Scientist: The target is a blue (type 1) copper domain-containing protein from unclassified Euryarchaeota, possibly one domain of it.

Target: MAGVGALLYRASTGSANIQVSISSYSFSPSNLTVKAGTTVRWVNFDTVGHTVTFGAHDDMGSGMDSGLMGHMGTFSAAFTEPGAYAYHCDPHPYMTGTVVVTG

Starting nanobody, numbered sequentially along the chain: EVQLVESGGGLVEAGGSLRLSCVASGLTFSSYNMAWFRQVPGQEREFVSHITRRGGILYYADSVKGRFTISRDNAKNAMYLQMNELKPDDTAVYYCAASGRSRVLPRPTGGYDFWGQGTQVTVSS

Folding the sequences together gives this model.
């Protein structure tokens, strides 16, 4: 099991940087809760390209797609408003995740 | 006619700060996602930061994360870039850009429909 990845990329609350690993066609953690103001960084460890694509058409996860992230590619976003922000990998829509932002 | 006008550039010593402004006219500003890009002569235009139309999500290039802060004031039709801990590598012409599309990419050809004329930022060592 890839639980060791979570220890390396410490999930925390508040303003600390939080990392989501992309590996084996999945986001880890796939359901992430952070406080408003937190920056989340995605890193692709797969050799296959993946995207972080938010699915809403408004501020609740719209406005930018990471584009294709190659091996070791990164993408970051800061979440300033509480809400649930669902996303997926565009080429692999079964790869899903959520960033839940609390006040 | 849509116009985006940048201001606030100038010469500053390394470690210093500048605040850029972009004032928009001719569009319903609150309906547009906004971004900053920068360009060194002879190089391709580089993504700096992006803010969603209501400001709920902020995106930054890795090279500026932690040092730059994007914000917007929809009542004033304005977007801002607070630039702290400036380095000589931040020297460039800075452009604001606007997109009414639901999805954009962090590159100049990523769906930005309107661009300003740019403001020069020069960081001396």
């Amino acid at each position: 099991m890839a639980g060791v990845g979570a220890l390396l990329y410490r999930a925390s609350t508040g303003s600390a940087n939080i990392q989501v690993s992309i590996s084996s066609y999945s986001f880890s953690p796939s359901n992430l809760t952070v406080k408003a103001g937190t920056t989340v960084r995605w890193v692709n460890f797969d050799t296959v390209g993946h995207t972080v694509t938010f699915g809403a058409h408004d501020d609740m996860g719209s406005g930018m797609d990471s584009g294709l992230m190659g091996h070791m590619g990164t993408f970051s976003a800061a979440f300033t408003e509480p809400g649930a922000y669902a996303y997926h990998c565009d080429p692999h829509p079964y790869m899903t995740g959520t960033v839940v932002v609390t006040g | 006619e849509v116009q985006l006008v940048e201001s606030g550039g100038g010469l500053v010593e390394a470690g210093g700060s500048l605040r850029l402004s972009c004032v928009a006219s001719g569009l319903t500003f609150s309906s547009y996602n906004m971004a900053w890009f920068r360009q060194v002569p002879g190089q391709e235009r580089e993504f700096v930061s992006h803010i969603t139309r209501r400001g709920g999500i902020l995106y930054y290039a890795d090279s500026v994360k932690g040092r730059f802060t994007i914000s917007r004031d929809n009542a004033k039709n304005a977007m801002y870039l607070q630039m702290n801990e400036l380095k000589p590598d931040d020297t460039a012409v800075y452009y604001c850009a606007a997109s009414g599309r639901s999805r954009v990419l962090p590159r100049p050809t990523g769906g930005y429909d309107f661009w300003g004329q740019g403001t020069q930022v020069t960081v001396s060592s």

Colleague: All binding outcomes and structures here are computed predictions, not measurements.

Scientist: Does I57L make a stronger binder, a weaker one, or no change?

Colleague: A weaker one, as predicted. The binder's Ile57, in CDR2, rests against the target's Gly61, Phe79 and Tyr85. Leucine is equally hydrophobic, but the variant has no reliable pose, which suggests that this aromatic patch is sensitive to shape.

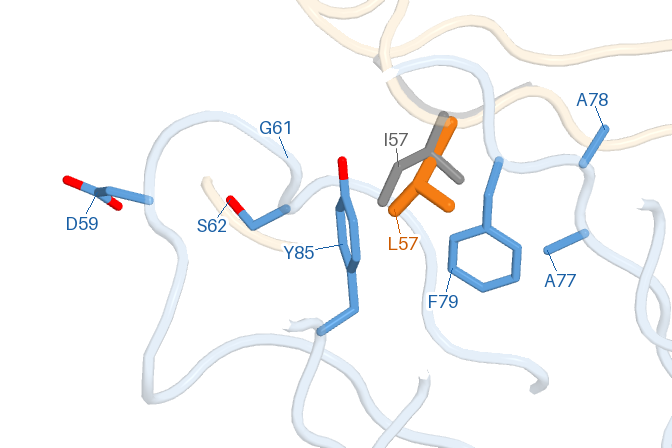
I57L near target Gly61, Phe79 and Tyr85, with the old side chain gray, the new one orange and target residues blue. In every panel, a dashed line is a polar contact in that particular model; the description keeps to bonds found in a majority of the models.

Scientist: Should I expect G56M to leave binding intact, or change it?

Colleague: Expect a large change for the worse. The backbone of Gly56 in CDR2 hydrogen-bonds to target Thr80. With methionine the placement becomes uncertain, perhaps because this close approach needs glycine's small size or flexibility.

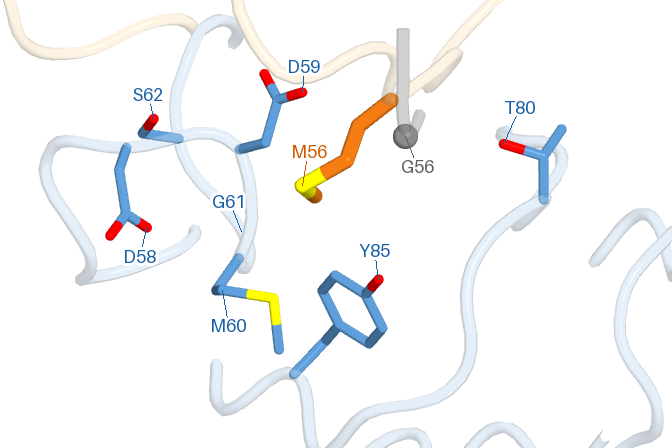
G56M laid onto the earlier pose, near target Asp59, Thr80 and Tyr85.

Scientist: Is the Y59K and Y112D variant better, worse or a tie?

Colleague: Far worse in the prediction, with no dependable pose. Tyr59 in CDR2 covers target Met64, Phe75 and Ala77, while Tyr112 in CDR3 only grazes Met64. Putting charges beside this nonpolar surface is plausibly costly, though I can't separate the replacements.

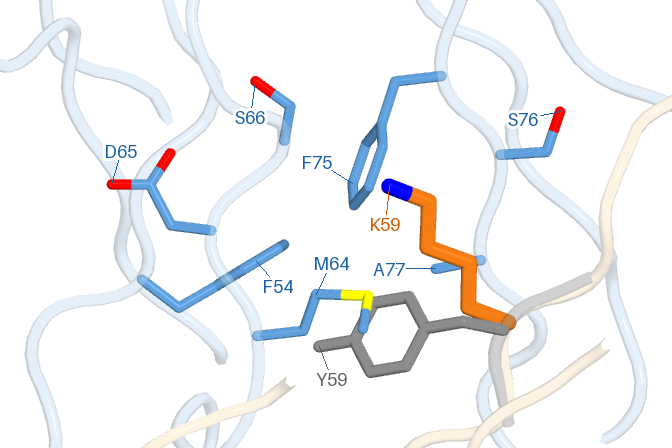
Y59K laid onto the earlier pose, near target Met64, Phe75 and Ala77.

Scientist: Evaluate the effect of H50Y, R54H and G55K on affinity.

Colleague: Predicted affinity decreases. In CDR2, His50 touches target Met64, Arg54 lies against target Asp59, and the Gly55 backbone hydrogen-bonds to target Thr80. The variant has no trustworthy pose. Added bulk at 50 or 55 could be responsible, as could losing the positive charge beside Asp59.

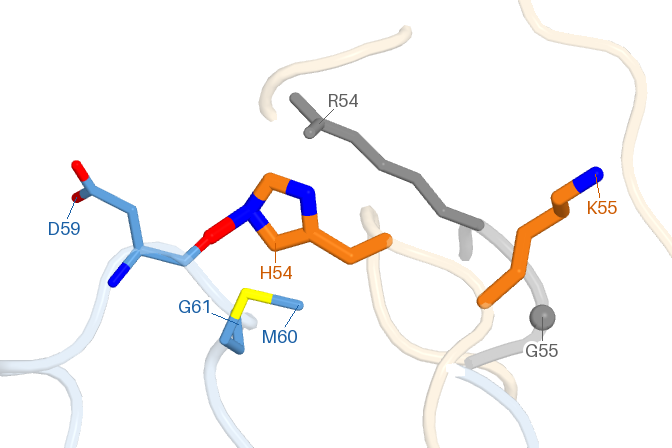
R54H and G55K near target Asp59, Met60 and Gly61.

Scientist: Would Y59F hurt how this binder sticks?

Colleague: No, it should help, actually. Phe59 keeps the contacts with target Met64, Phe75 and Ala77 and adds target Phe54, while binder Leu58 now leans on target Ala78. Dropping the hydroxyl may let the ring settle among nonpolar neighbors. This becomes the baseline.

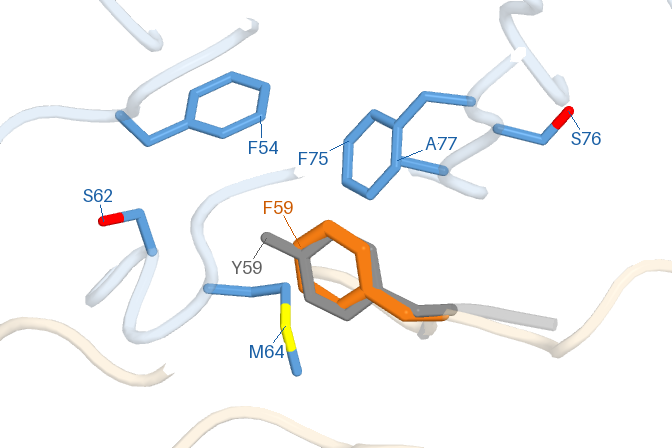
Y59F near target Phe54, Met64, Phe75 and Ala77.

Scientist: How would you sort T52S, I57W and L105R together: stronger, weaker or unchanged?

Colleague: Much weaker, by prediction, and without a settled pose. In the baseline, Thr52 in CDR2 has no steady contact, Ile57 meets target Phe79 and Tyr85, and Leu105 in CDR3 lies against target Asp65. Tryptophan may be too large for its site, but that is only one possible cause.

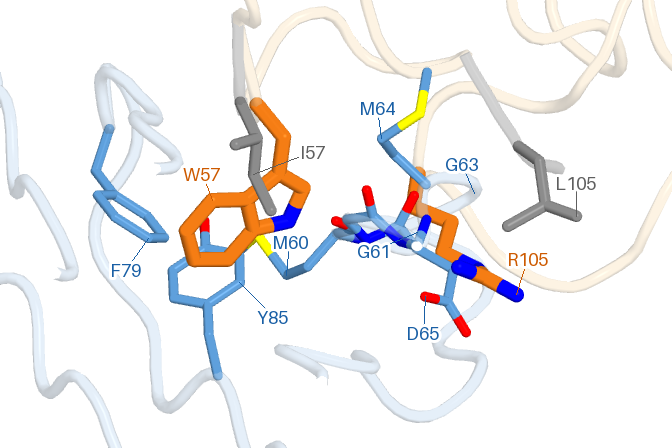
I57W and L105R laid onto the earlier pose, near target Asp65, Phe79 and Tyr85.

Scientist: Should I expect P106K to change binding?

Colleague: Yes, a sharp turn for the worse is predicted. Pro106 in CDR3 sits against target Met64 and Ser66, and the lysine variant can't be placed reliably. A long, charged chain probably makes a poor neighbor for that methionine.

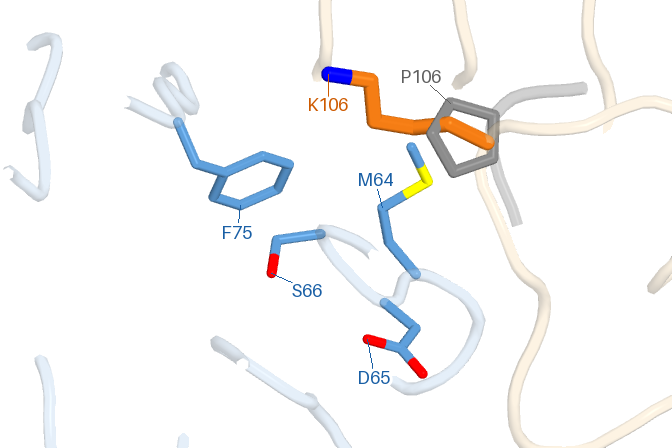
P106K near target Met64, Asp65 and Ser66.

Scientist: Tag the L105I and G111S variant: better, worse or tie.

Colleague: Far better, as modelled, and it becomes the baseline. Ile105 keeps the contact with target Asp65 and adds Gly67. Position 111, also in CDR3, has no steady contact before or after. The pose shifts, so binder Ser31 and Arg53 hydrogen-bond to target His57. Binder Phe47 leaves Met64, Phe59 leaves Phe54, and Leu58 loses its packing with Ala78. The replacements may reshape CDR3, but neither can take the credit alone.

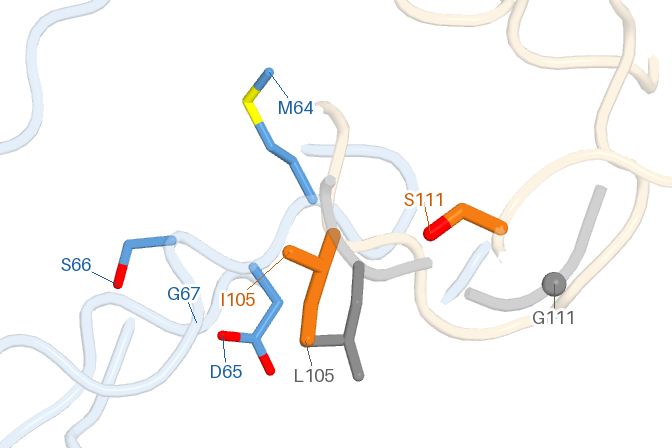
L105I and G111S, with target Met64, Asp65, Ser66 and Gly67.

Scientist: What does L58T do to affinity?

Colleague: Computed affinity falls steeply. Position 58 in CDR2 keeps its backbone hydrogen bond to Ala78 on a target strand, but threonine loses leucine's contact with target Thr80. The bonds from binder Ser31 to target His57 and binder Arg53 to target Asp58 also go. Leucine's longer nonpolar chain may steady the whole arrangement.

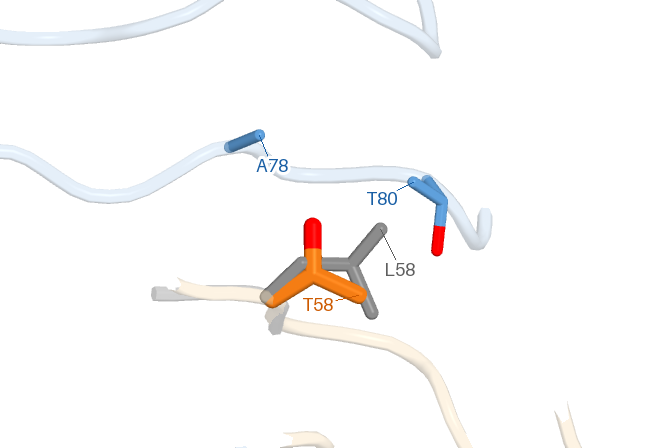
L58T near target Ala78 and Thr80.

Scientist: Would S31D, F59Y and P106V together hurt binding?

Colleague: No, they're predicted to help, and all carry into the baseline. Val106 keeps the contact with target Met64 and adds a backbone hydrogen bond to target Asp65. The restored Tyr59 touches target Met64, Phe75 and Ser76, just as phenylalanine does in the previous baseline. Asp31 in CDR1 loses serine's bond to target His57, and binder Arg53 lets go of His57 and Asp58.

Scientist: What could outweigh those losses?

Colleague: Possibly the new backbone bond, since valine has an amide hydrogen that proline lacks. This round doesn't isolate it, though.

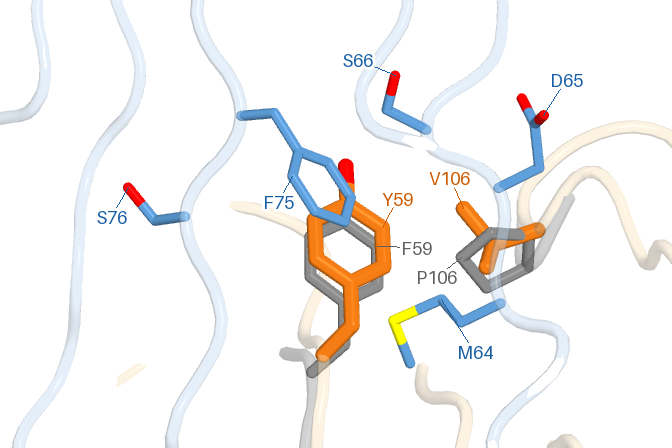
F59Y and P106V near target Met64, Asp65, Phe75 and Ser76.

Scientist: Which bin takes G55Y, L58F and I105K: stronger, weaker or no change?

Colleague: Weaker, by a wide predicted margin. In the baseline, Gly55 bonds to target Thr80, Leu58 engages target Ala78 and Thr80, and Ile105 rests on target Asp65. No convincing pose emerges for the variant. The new rings may crowd CDR2, and a lysine near Asp65 doesn't rescue the combination.

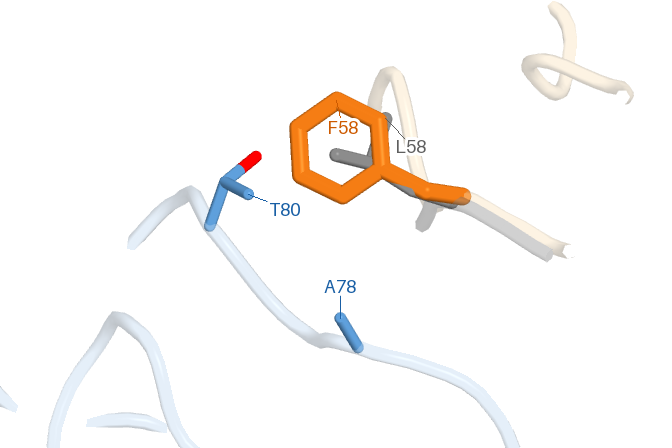
L58F laid onto the earlier pose, near target Ala78 and Thr80.

Scientist: Should I expect I57L with L58K to leave binding intact?

Colleague: No, expect it to worsen. Leu57 keeps isoleucine's contacts with target Phe54, Met64, Phe79 and Tyr85, but loses Ser62. Lys58 retains both the Ala78 backbone bond and the Thr80 contact. I57L is also unfavorable alone in the first round, so it may contribute here.

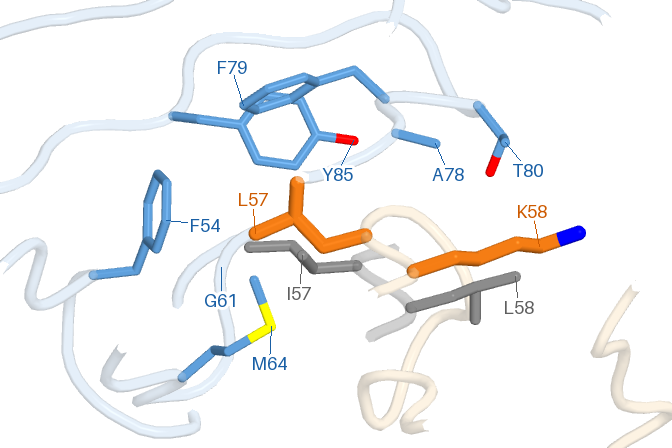
I57L and L58K near target Phe54, Ala78, Phe79, Thr80 and Tyr85.

Scientist: Better, worse or tie for V106L?

Colleague: Much worse, in the prediction. Leucine keeps the contact with target Met64 and the backbone bond to Asp65, but its neighbors rearrange. Binder Ile57 loses Met64 while binder Val104 gains it, and binder Tyr59 trades target Ser76 for Ala77. The larger side chain may disturb the fit around the methionine.

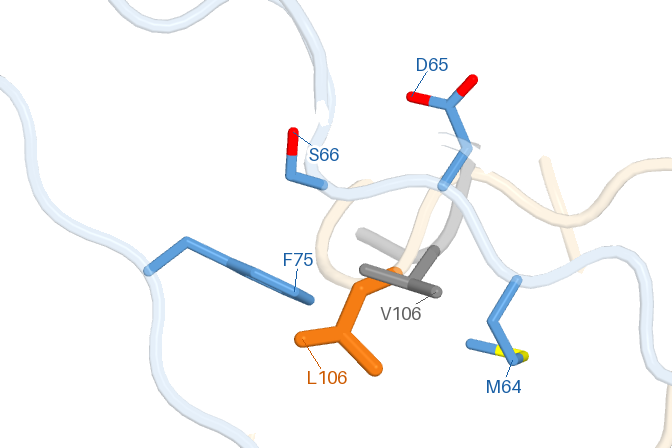
V106L near target Met64, Asp65, Ser66 and Phe75.

Scientist: Evaluate T52Y for its effect on affinity.

Colleague: Predicted affinity drops a long way. Thr52 now nestles against target Ser62 and Met64. Tyrosine keeps Met64 and hydrogen-bonds to the target's Gly61 backbone, while binder Arg53 and Arg107 gain bonds to Ser62 and Ser66, respectively. However, the bonds from binder Asn33 to target Ser62 and binder Gly55 to target Thr80 disappear, as does Ile57's contact with target Phe54. The ring seems to push CDR2 out of its seat.

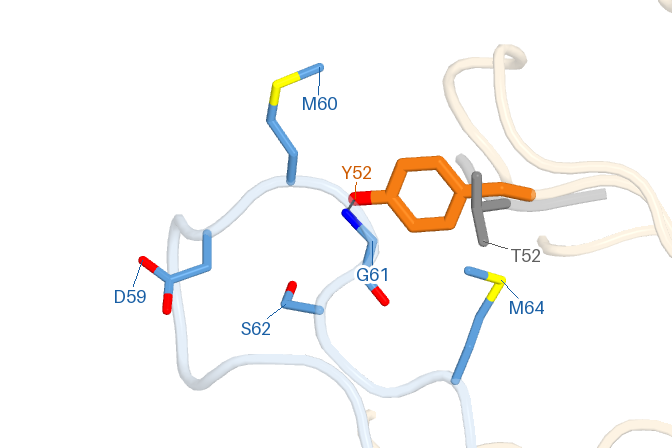
T52Y near target Gly61, Ser62 and Met64.

Scientist: Would L58F by itself hurt?

Colleague: Yes, it's predicted to hurt badly. Phenylalanine keeps the backbone bond to target Ala78 and the Thr80 contact, and adds packing against Ala78. Binder Arg107 also gains a bond to the target's Ser66 backbone. These contacts don't explain the decline.

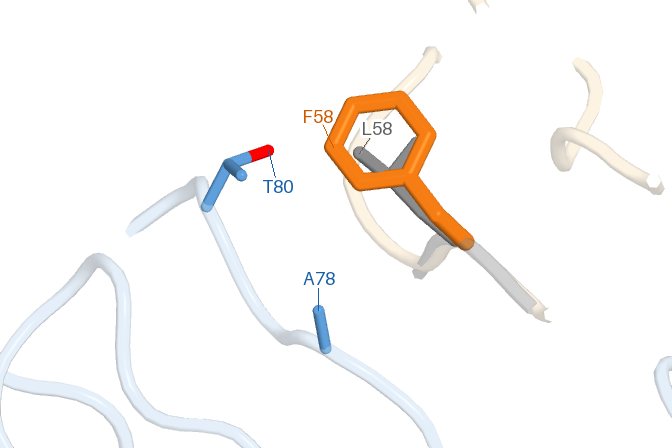
L58F near target Ala78 and Thr80.

Scientist: Sort G55A: stronger binder, weaker binder or no change.

Colleague: Essentially no predicted change, so the baseline keeps glycine. Alanine preserves the backbone bond to target Thr80, and its methyl group apparently stays clear of the target. Binder Arg107 again bonds to target Ser66, with no evident benefit.

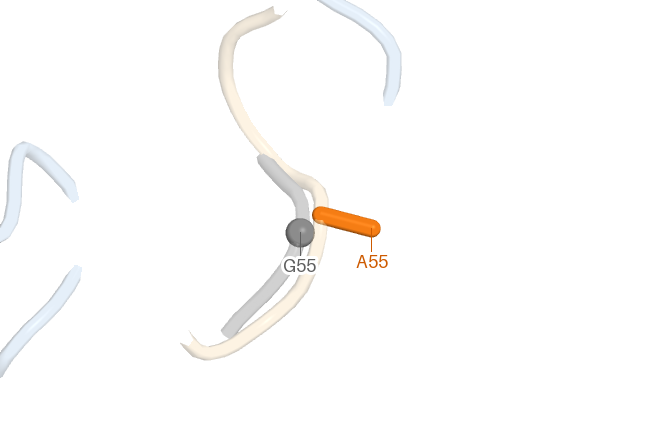
G55A, with no target residue close enough to be drawn.

Scientist: Should I expect R53N and R103I to change binding?

Colleague: Yes, greatly for the worse, with no reliable modelled pose. Arg53 in CDR2 hydrogen-bonds to the target's Gly61 backbone. Arg103 in CDR3 lies against target Thr53 and forms salt bridges with Asp65 and Asp90. Isoleucine can't pair with those acids, and asparagine has less reach than arginine, so either could matter.

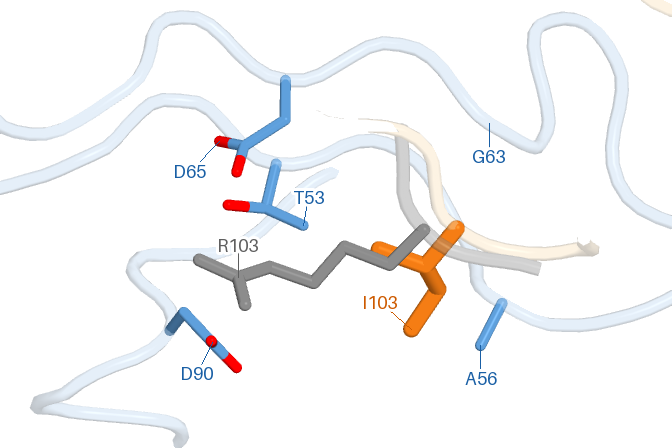
R103I near target Thr53, Asp65 and Asp90.

Scientist: How would you tag T52P, I57D and V106I together?

Colleague: Far worse, as computed, with the placement unresolved. All these binder positions touch target Met64 in the baseline, and Ile57 also meets Phe54, Phe79 and Tyr85. Burying aspartate among those rings is likely costly, although proline could distort CDR2 and isoleucine could crowd position 106.

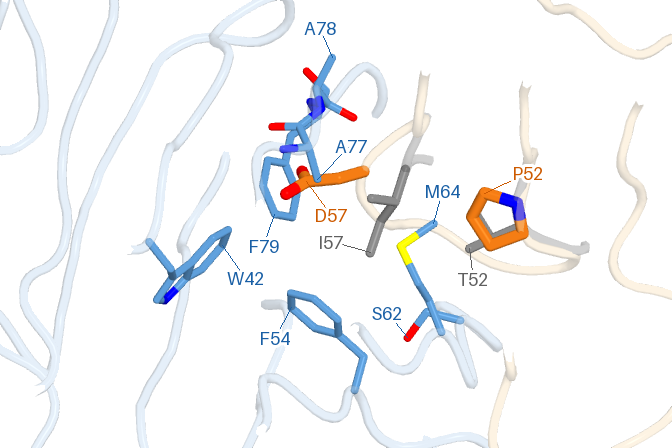
I57D and T52P laid onto the earlier pose, near target Phe54, Ser62, Met64 and Phe79.

Scientist: What is the effect of N33L and R103D on affinity?

Colleague: A large predicted decrease, and no dependable pose. Asn33 in CDR1 hydrogen-bonds to the target's Ser62 backbone, which a leucine side chain cannot do. Aspartate at 103 would swap attraction to target Asp65 and Asp90 for repulsion. Both are plausible causes.

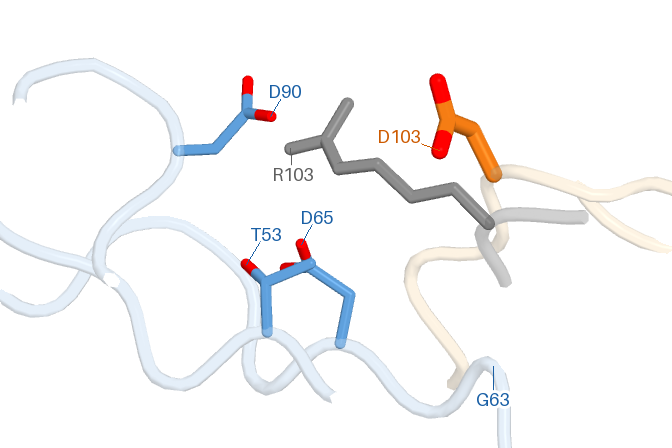
R103D laid onto the earlier pose, near target Thr53, Asp65 and Asp90.

Scientist: Which design comes out best overall?

Colleague: The baseline from round ten, carrying S31D, L105I, P106V and G111S, with position 59 back to tyrosine. It is predicted to bind far better than the start, and its modelled interface is confident.

Final nanobody: EVQLVESGGGLVEAGGSLRLSCVASGLTFSDYNMAWFRQVPGQEREFVSHITRRGGILYYADSVKGRFTISRDNAKNAMYLQMNELKPDDTAVYYCAASGRSRVIVRPTGSYDFWGQGTQVTVSS

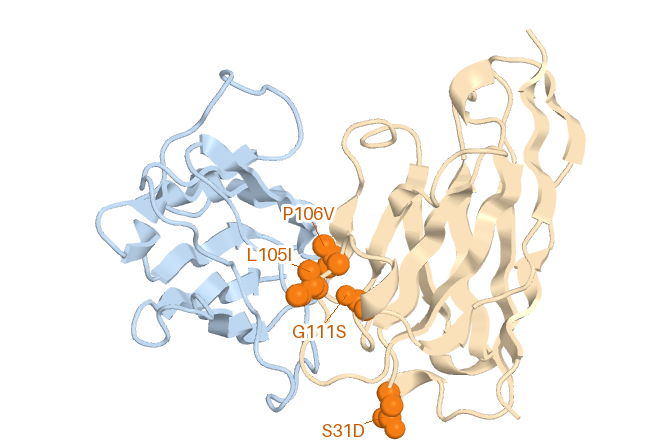
The final complex, with the target pale blue, the binder pale orange and side chains that differ from the start as orange spheres.

Scientist: So what does this target want from a binder?

Colleague: The predictions favor backbone pairing supported by closely fitted side chains. In CDR2, binder positions 55 and 56 bond to target Thr80, and 58 to Ala78. That stretch does best with glycine or alanine at 55, glycine at 56 and leucine at 58. Ile57 suits the patch formed by target Phe54, Phe79 and Tyr85. Target Met64 is surrounded by binder His50, Thr52, Ile57, an aromatic ring at 59 and a compact Val106.

In CDR3, the backbones of Val104 and Val106 pair with the target loop at Gly63 and Asp65, with Ile105 resting on Asp65. Binder Arg103 supplies positive charge for target Asp65 and Asp90, while binder Asn33 and Arg53 bond to the target backbone at Ser62 and Gly61. Those polar residues look worth keeping, though none is replaced alone.

The predictions disfavor extra bulk at 52, 56, 58 and 106, a short polar residue at 58, and charges against the nonpolar patches. Even swaps as mild as I57L and V106L lower predicted binding, and added contacts alone don't make a design better.